The target was the flagellar protein FliT from Pseudomonadota.

Target sequence: MTTSARTGPKWTQDQAIAYEAALEAINDVIAGYSEQIAMEQQRPTQSASRIEWLEMRTDQATAIMDSLNVTDTDNVRQVLTEYSAIVRARDAAEAVRIAA

Starting antibody Fv, numbered sequentially along each chain: VH: QVQLVQSGAEVKKPGASVKVSCKAFGYISILDVIHWVRQAPGQGLEWVGWIDTYIGKTNYAQKFQGRVTMTRDTSISTAYMELSRLRSDDTAVYYCARPAVLLADNIYFDYWGQGTMVTVSS VL: DIQMTQSPSSVSASVGDRVTIACRASQSIYSYLNWYQQRPGKAPQLLIYAASSLQSGVPSRFSGSGSGTDFTLTINSLQPEDFATYYCQQEDDLPYTFGGGTKLEIK

The two are predicted to dock like this:
């Protein structure tokens, strides 16, 4: 008889915003890994080990996304920070390539 | 900053096993992959394998496949490397190492433990 | 496995000298090449990643260059703390492999 004990949201708007941003960052990173795998498969001498690494990183990101709890504020912020850093590093590397 | 602190030196006989620990202090990345690298006396560096600390997936250099087991205990931020059926040529300093968080997609070792000397002698 | 060949295996030099260390891969590793410094009794420390990118906190007298199979670490104006062993490491494919090392000694 505990199913109706909780009414209204159990999280704040700031928690929801951070959670959605973390999900977006994770999905961006996963999309980037998929692109890197495709690029590796087009190389004359593709590295099976690099593809395996990227697949592991994709599996890790998926597992983190599936376990992410909107009320675990410290975890959500850490996830957002770390995956956003990956996105920034990738985008910076792409910007250098385009400018060349 | 992160600091990696390893267990103390070990002396083992041929055929025994050794388990080396690597405890992380400071900022603990959820993306951590712990690598193990060894260095025989007077020799260069040799990569042993990695363990992803979140899902526990491992990858071992073929040379060590079947003799090495890497595990972790996330509750105490510690990774382990166990090497079995030791031989004299396994005598080395064993290092744990991890990449910087910003470059988790590139495999270079920004943070290293202090090393654990494992001596295998009869 | 990708073999990494370093040369020279050792070099003697004086404070203030310029030293160049070479690293050759047995196949193209593109720019997936890192350089480490190891002082006696200490763990290696990263100097350069991605062939030419200087790690934070590393003095600007260190520089890296090269791509493909041939790479170079240059140390300009040697300081007393630079006398150590230097290793290159490829990260293109598993197993990750290191060069045999170059020991830089004071003359």
């Amino acid at each position: 008889m505990t199913t109706s004990a909780r009414t209204g949201p159990k999280w704040t708007q700031d928690q929801a915003i951070a959670y959605e941003a973390a999900l977006e960052a994770i999905n961006d990173v996963i999309a980037g890994y998929s692109e890197q795998i495709a690029m590796e498969q087009q190389r004359p001498t593709q590295s099976a080990s690099r593809i395996e690494w990227l697949e592991m990183r994709t599996d890790q990101a998926t597992a983190i996304m599936d376990s992410l709890n909107v009320t675990d504020t410290d975890n959500v912020r850490q996830v957002l920070t770390e995956y956003s850093a990956i996105v920034r590093a990738r985008d910076a590397a792409e910007a250098v390539r385009i400018a060349a | 900053q992160v600091q990696l602190v390893q267990s103390g030196a070990e002396v083992k006989k041929p055929g025994a096993s050794v388990k080396v620990s690597c405890k992380a202090f400071g900022y603990i990345s959820i993306l951590d992959v712990i690598h193990w690298v060894r260095q025989a006396p007077g020799q260069g560096l040799e990569w042993v394998g990695w363990i992803d600390t979140y899902i526990g997936k491992t990858n071992y250099a073929q040379k060590f496949q079947g003799r090495v087991t890497m595990t972790r205990d996330t509750s105490i931020s510690t990774a382990y490397m166990e090497l079995s059926r030791l031989r004299s040529d396994d005598t080395a300093v064993y290092y744990c190492a991890r990449p910087a968080v910003l470059l988790a997609d590139n495999i270079y070792f920004d943070y290293w433990g202090q090393g654990t000397m494992v001596t295998v002698s009869s | 496995d990708i073999q990494m060949t370093q040369s020279p295996s050792s070099v003697s030099a004086s404070v203030g000298d310029r030293v160049t260390i070479a690293c050759r891969a047995s196949q193209s590793i593109y720019s997936y090449l890192n350089w480490y410094q190891q002082r006696p009794g200490k763990a290696p420390q990263l100097l350069i990643y991605a062939a030419s990118s200087l790690q934070s906190g590393v003095p600007s007298r260190f520089s890296g260059s090269g791509s493909g199979t041939d790479f170079t670490l240059t140390i300009n104006s040697l300081q007393p703390e630079d006398f150590a062993t230097y290793y290159c490491q490829q990260e293109d494919d598993l197993p990750y492999t290191f060069g045999g090392g170059t020991k830089l000694e004071i003359k």

All structures and binding outcomes described here were computed predictions, not measurements.

Round 1 combined Y to W at heavy position 54 with L to Y at light position 94. Heavy Y54 had rested against target A63 and I64 and hydrogen-bonded to S67, while light L94 had touched target S49. Predicted binding was about the same, so the starting design remained the baseline. The tryptophan, which lacks a hydroxyl, retained only target I64, and light Y94 added a backbone hydrogen bond to target S49. A loss and a gain may have cancelled.

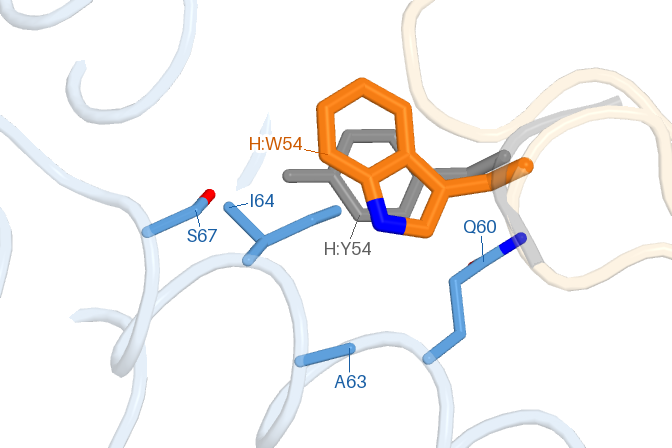
Y to W at heavy position 54 (old side chain gray, new orange), with target Q60, A63, I64 and S67 in blue. Throughout, dashed lines are the polar contacts of just the one model drawn; a bond that most other predictions lack is treated as absent in the text.

Round 2 paired A to P at heavy position 104 with D to S at light position 92. The alanine had only grazed target W53 and R57; the aspartate had a salt bridge to target R43 and backbone hydrogen bonds to S47 and R50. The pair roughly matched the baseline in silico and was dropped. Proline met target Y33 and I86 and formed a backbone bond to W53, perhaps offsetting the serine's loss of R43 and R50.

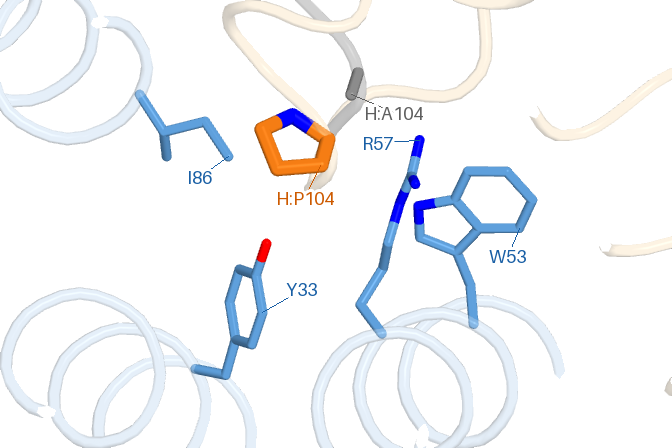
A to P at heavy position 104, with target Y33, W53, R57 and I86.

In round 3, the substitution was L to V at light position 94, where leucine had lain against target S49. Predicted binding was stronger, and this variant became the baseline. Valine kept the contact and added a backbone hydrogen bond to S49. Elsewhere, heavy L102 reached target I86 and A89, while light D92 lost its salt bridge. The shorter side chain may have let the loop settle better, although tyrosine had formed the same bond in round 1 without a net gain.

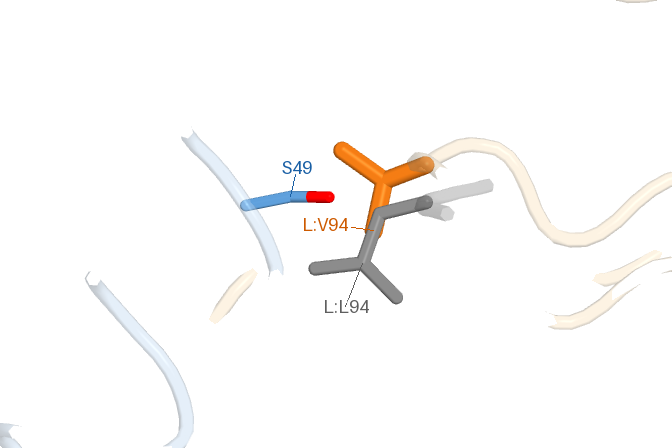
L to V at light position 94, beside target S49.

Round 4 tested L to I at heavy position 103, which had contacted target A89. Predicted binding hardly moved, and leucine stayed. Isoleucine also touched A89, suggesting that either branching pattern fitted, although neighbouring heavy L102 lost target I86 and A89.

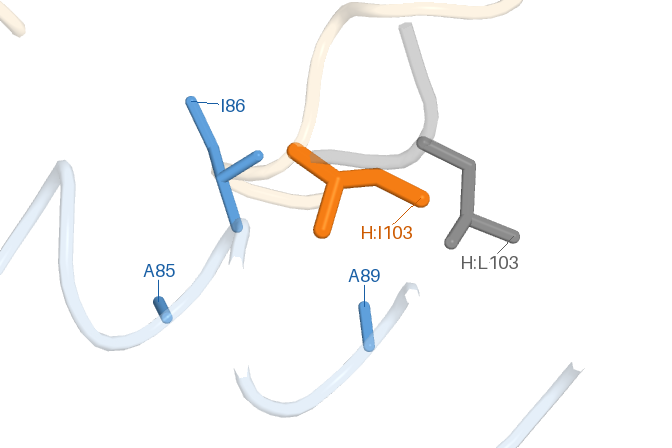
L to I at heavy position 103 near target A85, I86 and A89, with the old binder overlaid on the new pose.

Round 5 changed I to L at heavy position 55, which had sat against target D59 and Q60. The variant performed like the baseline in silico and was not kept. Leucine covered the same residues, as might be expected from its similar size and hydrophobicity.

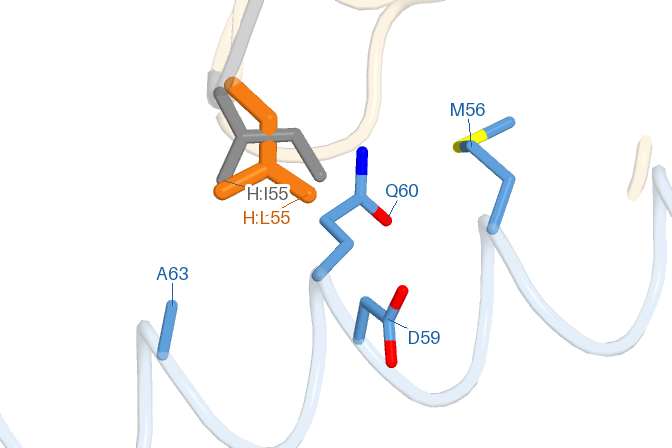
I to L at heavy position 55, with target M56, D59, Q60 and A63.

Round 6 introduced L to P at heavy position 102, whose side chain had spanned target A85, I86 and A89. With predicted binding essentially unchanged, the baseline stood. Proline reached only A85, so broad coverage of this nonpolar helical patch by heavy L102 appeared dispensable.

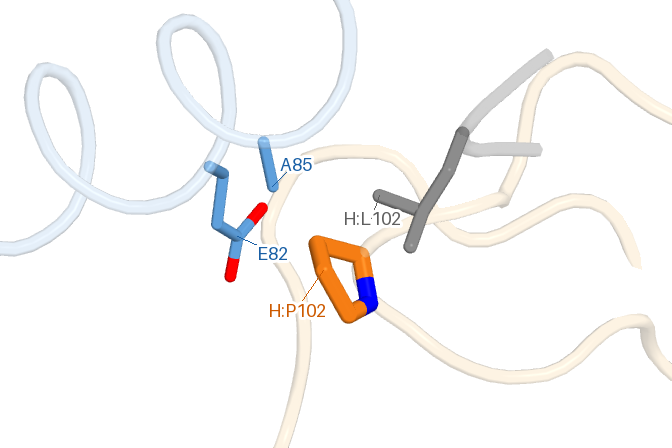
L to P at heavy position 102 near target E82 and A85, with the old binder overlaid on the new pose.

The substitution in round 7 was Y to S at light position 30. Tyrosine had leaned on target R43 and hydrogen-bonded to the backbone of T45. Predicted binding was similar, and tyrosine was retained. Serine scarcely reached this target loop, but light D92 regained its salt bridge to target R43, possibly compensating.

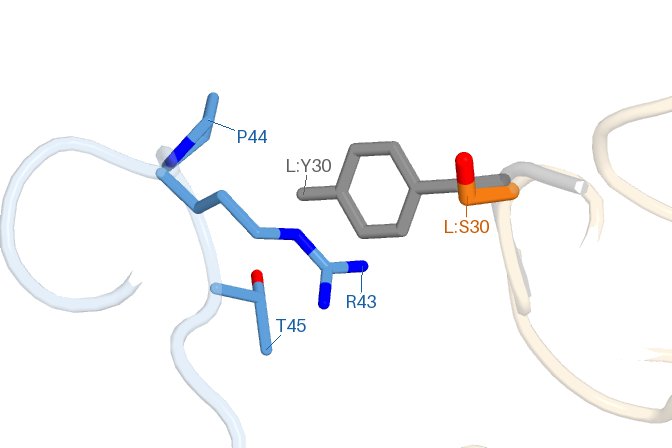
Y to S at light position 30, with target R43, P44 and T45.

Round 8 made the change L to S at heavy position 102, again replacing the leucine against target A85, I86 and A89. The variant was about level with the baseline in silico and was set aside. Serine only brushed A85 and A89, further suggesting that a large hydrophobic side chain was unnecessary here.

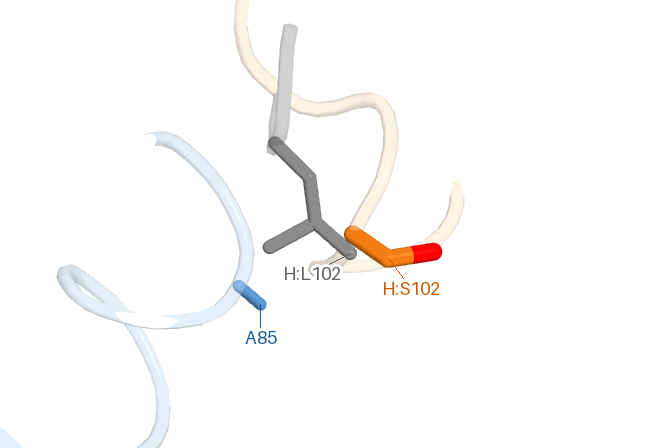
L to S at heavy position 102 near target A85, with the old binder overlaid on the new pose.

Round 9 examined I to Y at heavy position 30. Isoleucine had contacted target I64, Q78 and V79, with a backbone hydrogen bond to E82. No clear change in predicted binding followed, and isoleucine remained. Tyrosine exchanged target I64 for contact and a hydrogen bond with N75 while preserving the rest, apparently an even trade.

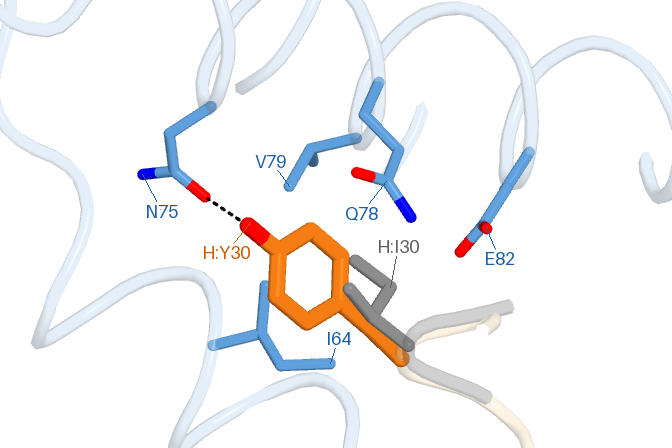
I to Y at heavy position 30, with target I64, N75, Q78, V79 and E82.

Round 10 combined P to N at heavy position 99 with A to P at heavy position 104. Heavy P99 had touched target W53, and heavy A104 had touched target Y33 and made a backbone hydrogen bond to W53. The variant outperformed the baseline in silico, and both substitutions were carried forward. Asparagine stayed against target W53. The new proline lay against target R57 and I86, with backbone bonds to W53 and R57, and heavy D105 gained interactions with target Y33, Q36 and W53. Because proline restricts the backbone, relocating it may have favored a loop shape suited to these helices. Neither substitution was tested alone, and heavy P104 had brought no net gain in round 2.

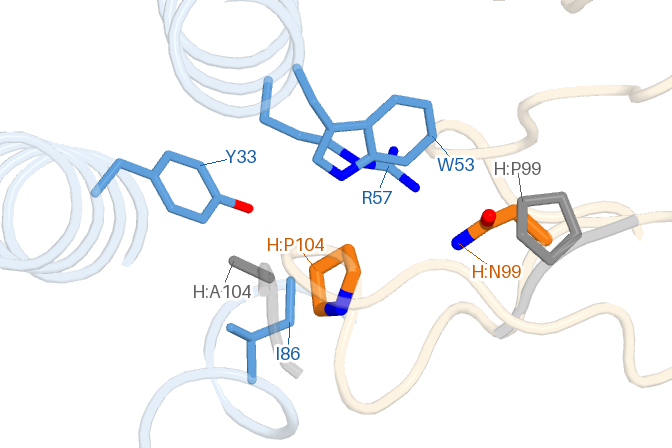
P to N at heavy position 99 and A to P at heavy position 104 near target Y33, W53, R57 and I86, with the old binder overlaid on the new pose.

Round 11 joined Y to G at light position 32 with D to P at light position 93. The tyrosine had contacted target R50 and hydrogen-bonded to R43, and the aspartate had hydrogen-bonded to target S49. Predicted binding stayed about the same, and neither was adopted. Glycine made no stable contact and proline only skimmed target S47 and S49. New interactions of light D92 with target S47 and R50 may have cushioned the losses.

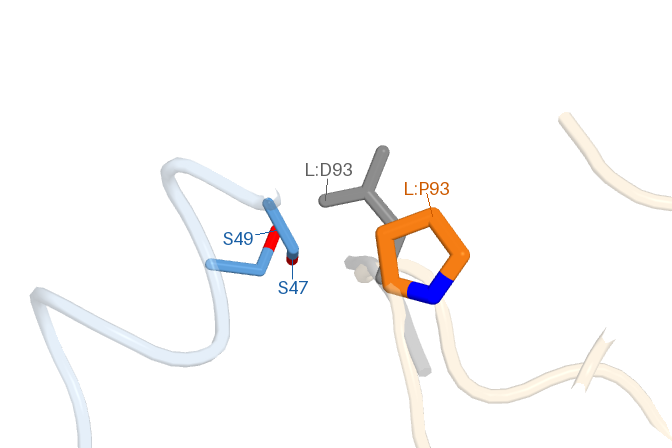
D to P at light position 93, with target S47 and S49.

Round 12 paired I to V at heavy position 55 with N to S at heavy position 99. Isoleucine had covered target D59 and Q60, and asparagine had adjoined target W53. Predicted binding was weaker, so the baseline was retained. Valine kept only Q60, serine hardly reached W53, and heavy P104 lost its hold on target R57. The shorter side chains probably loosened the fit, but their separate effects were unresolved.

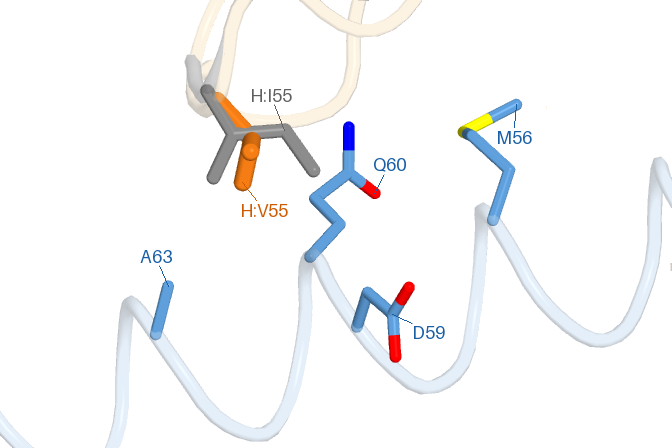
I to V at heavy position 55, with target M56, D59, Q60 and A63.

Round 13 brought together D to N at heavy position 52 and V to E at heavy position 101. Aspartate had touched target M56 and hydrogen-bonded to Q60, whereas valine had just grazed target I86. The pair roughly tied with the baseline in silico and went no further. Asparagine preserved the aspartate's interactions, and glutamate met target I86 and formed a salt bridge with R57. The cost of stripping water from the new charge may have absorbed any benefit.

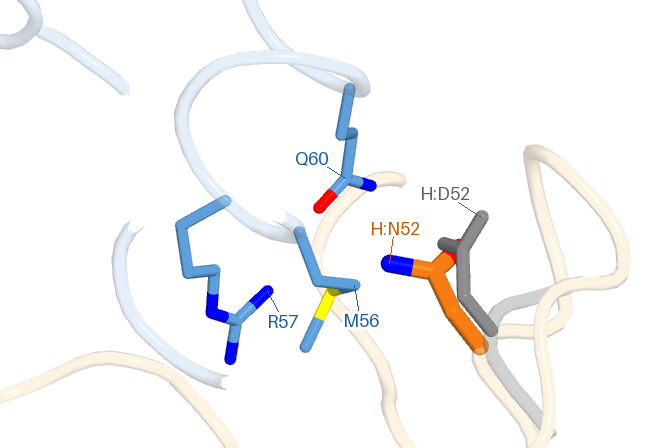
D to N at heavy position 52, with target M56, R57 and Q60.

Round 14 tested I to L at heavy position 107, another neighbour of target W53. Predicted binding was little altered, leaving the baseline in place. Leucine also lay against W53, whose ring seemed to accept either aliphatic shape.

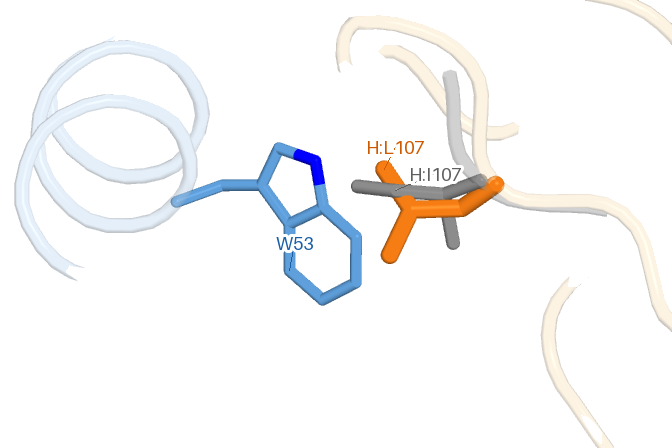
I to L at heavy position 107, beside target W53.

In round 15, the substitution was Y to H at heavy position 27, where tyrosine had both touched and hydrogen-bonded to target E82. In silico performance was comparable, and tyrosine stayed. Histidine made no persistent contact, implying that this interaction was expendable, perhaps because other residues of the same heavy loop also engaged target E82.

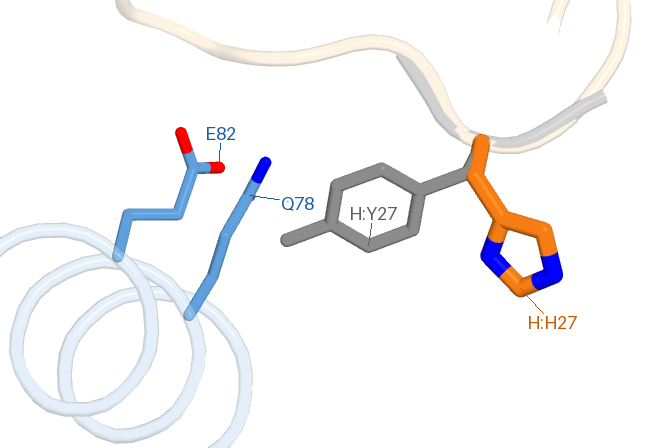
Y to H at heavy position 27, with target Q78 and E82.

Round 16 changed Y to F at light position 30, which had rested on target R43. Predicted binding was effectively unchanged, as was the baseline. Phenylalanine kept that contact and nothing else shifted, so the hydroxyl appeared to contribute little.

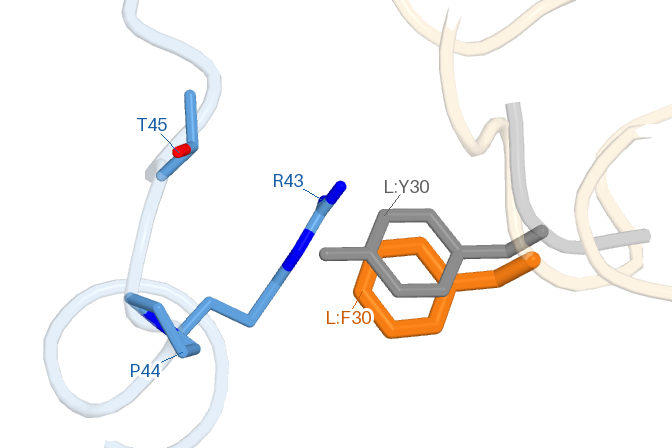
Y to F at light position 30, with target R43, P44 and T45.

Round 17 introduced L to H at heavy position 103, where leucine had touched target A89. This variant outperformed the baseline in silico and replaced it. Histidine still contacted A89, heavy P104 gained target Y33, and light Y32 lost its hydrogen bond to target R43. The flat, more polar ring may have positioned the loop in a way that leucine and isoleucine did not, but the contacts did not clearly explain the gain.

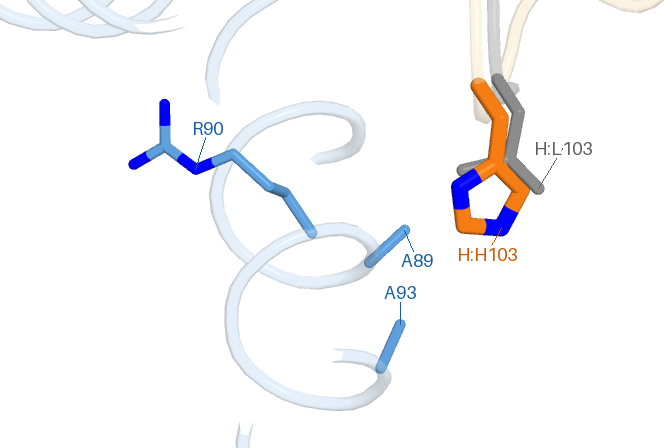
L to H at heavy position 103, with target A89, R90 and A93.

The round 17 variant was the best overall, with far stronger predicted binding than the starting design and a confidently modelled interface. It carried light V94 and heavy N99, H103 and P104.

Final design: VH: QVQLVQSGAEVKKPGASVKVSCKAFGYISILDVIHWVRQAPGQGLEWVGWIDTYIGKTNYAQKFQGRVTMTRDTSISTAYMELSRLRSDDTAVYYCARNAVLHPDNIYFDYWGQGTMVTVSS VL: DIQMTQSPSSVSASVGDRVTIACRASQSIYSYLNWYQQRPGKAPQLLIYAASSLQSGVPSRFSGSGSGTDFTLTINSLQPEDFATYYCQQEDDVPYTFGGGTKLEIK

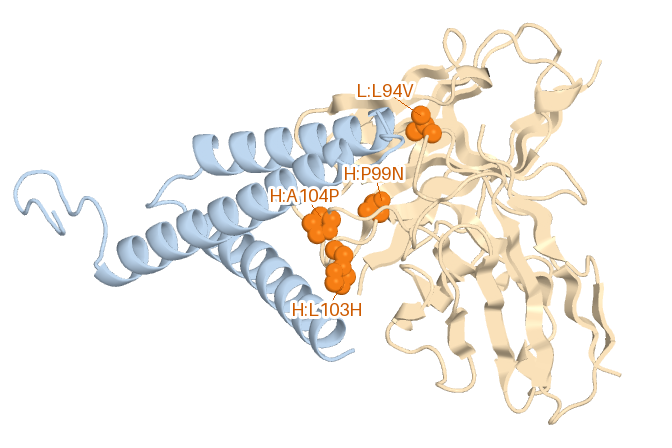
The final complex, with the target pale blue, the binder pale orange and side chains that differ from the start as orange spheres.

The predictions favored a binder that surrounded target W53 and M56 with largely nonpolar and aromatic side chains, including heavy V33, W50 and I107. Polar groups flanked this patch: heavy D52 bonded to target Q60, heavy Y54 to target S67, and heavy S29 and the backbone of heavy I30 to target E82. The preferred third heavy loop combined asparagine at position 99 against target W53, histidine at 103 against target A89, and proline at 104 among target Y33, R57 and I86. At light position 94, compact valine was favored over leucine beside target S49.

The predictions argued against shortening heavy positions 55 and 99 together. They gave little reason to pursue larger aromatics at heavy positions 30 and 54, or a salt bridge from heavy position 101, in the combinations tried, and they tolerated smaller side chains at heavy positions 27 and 102 and light position 30.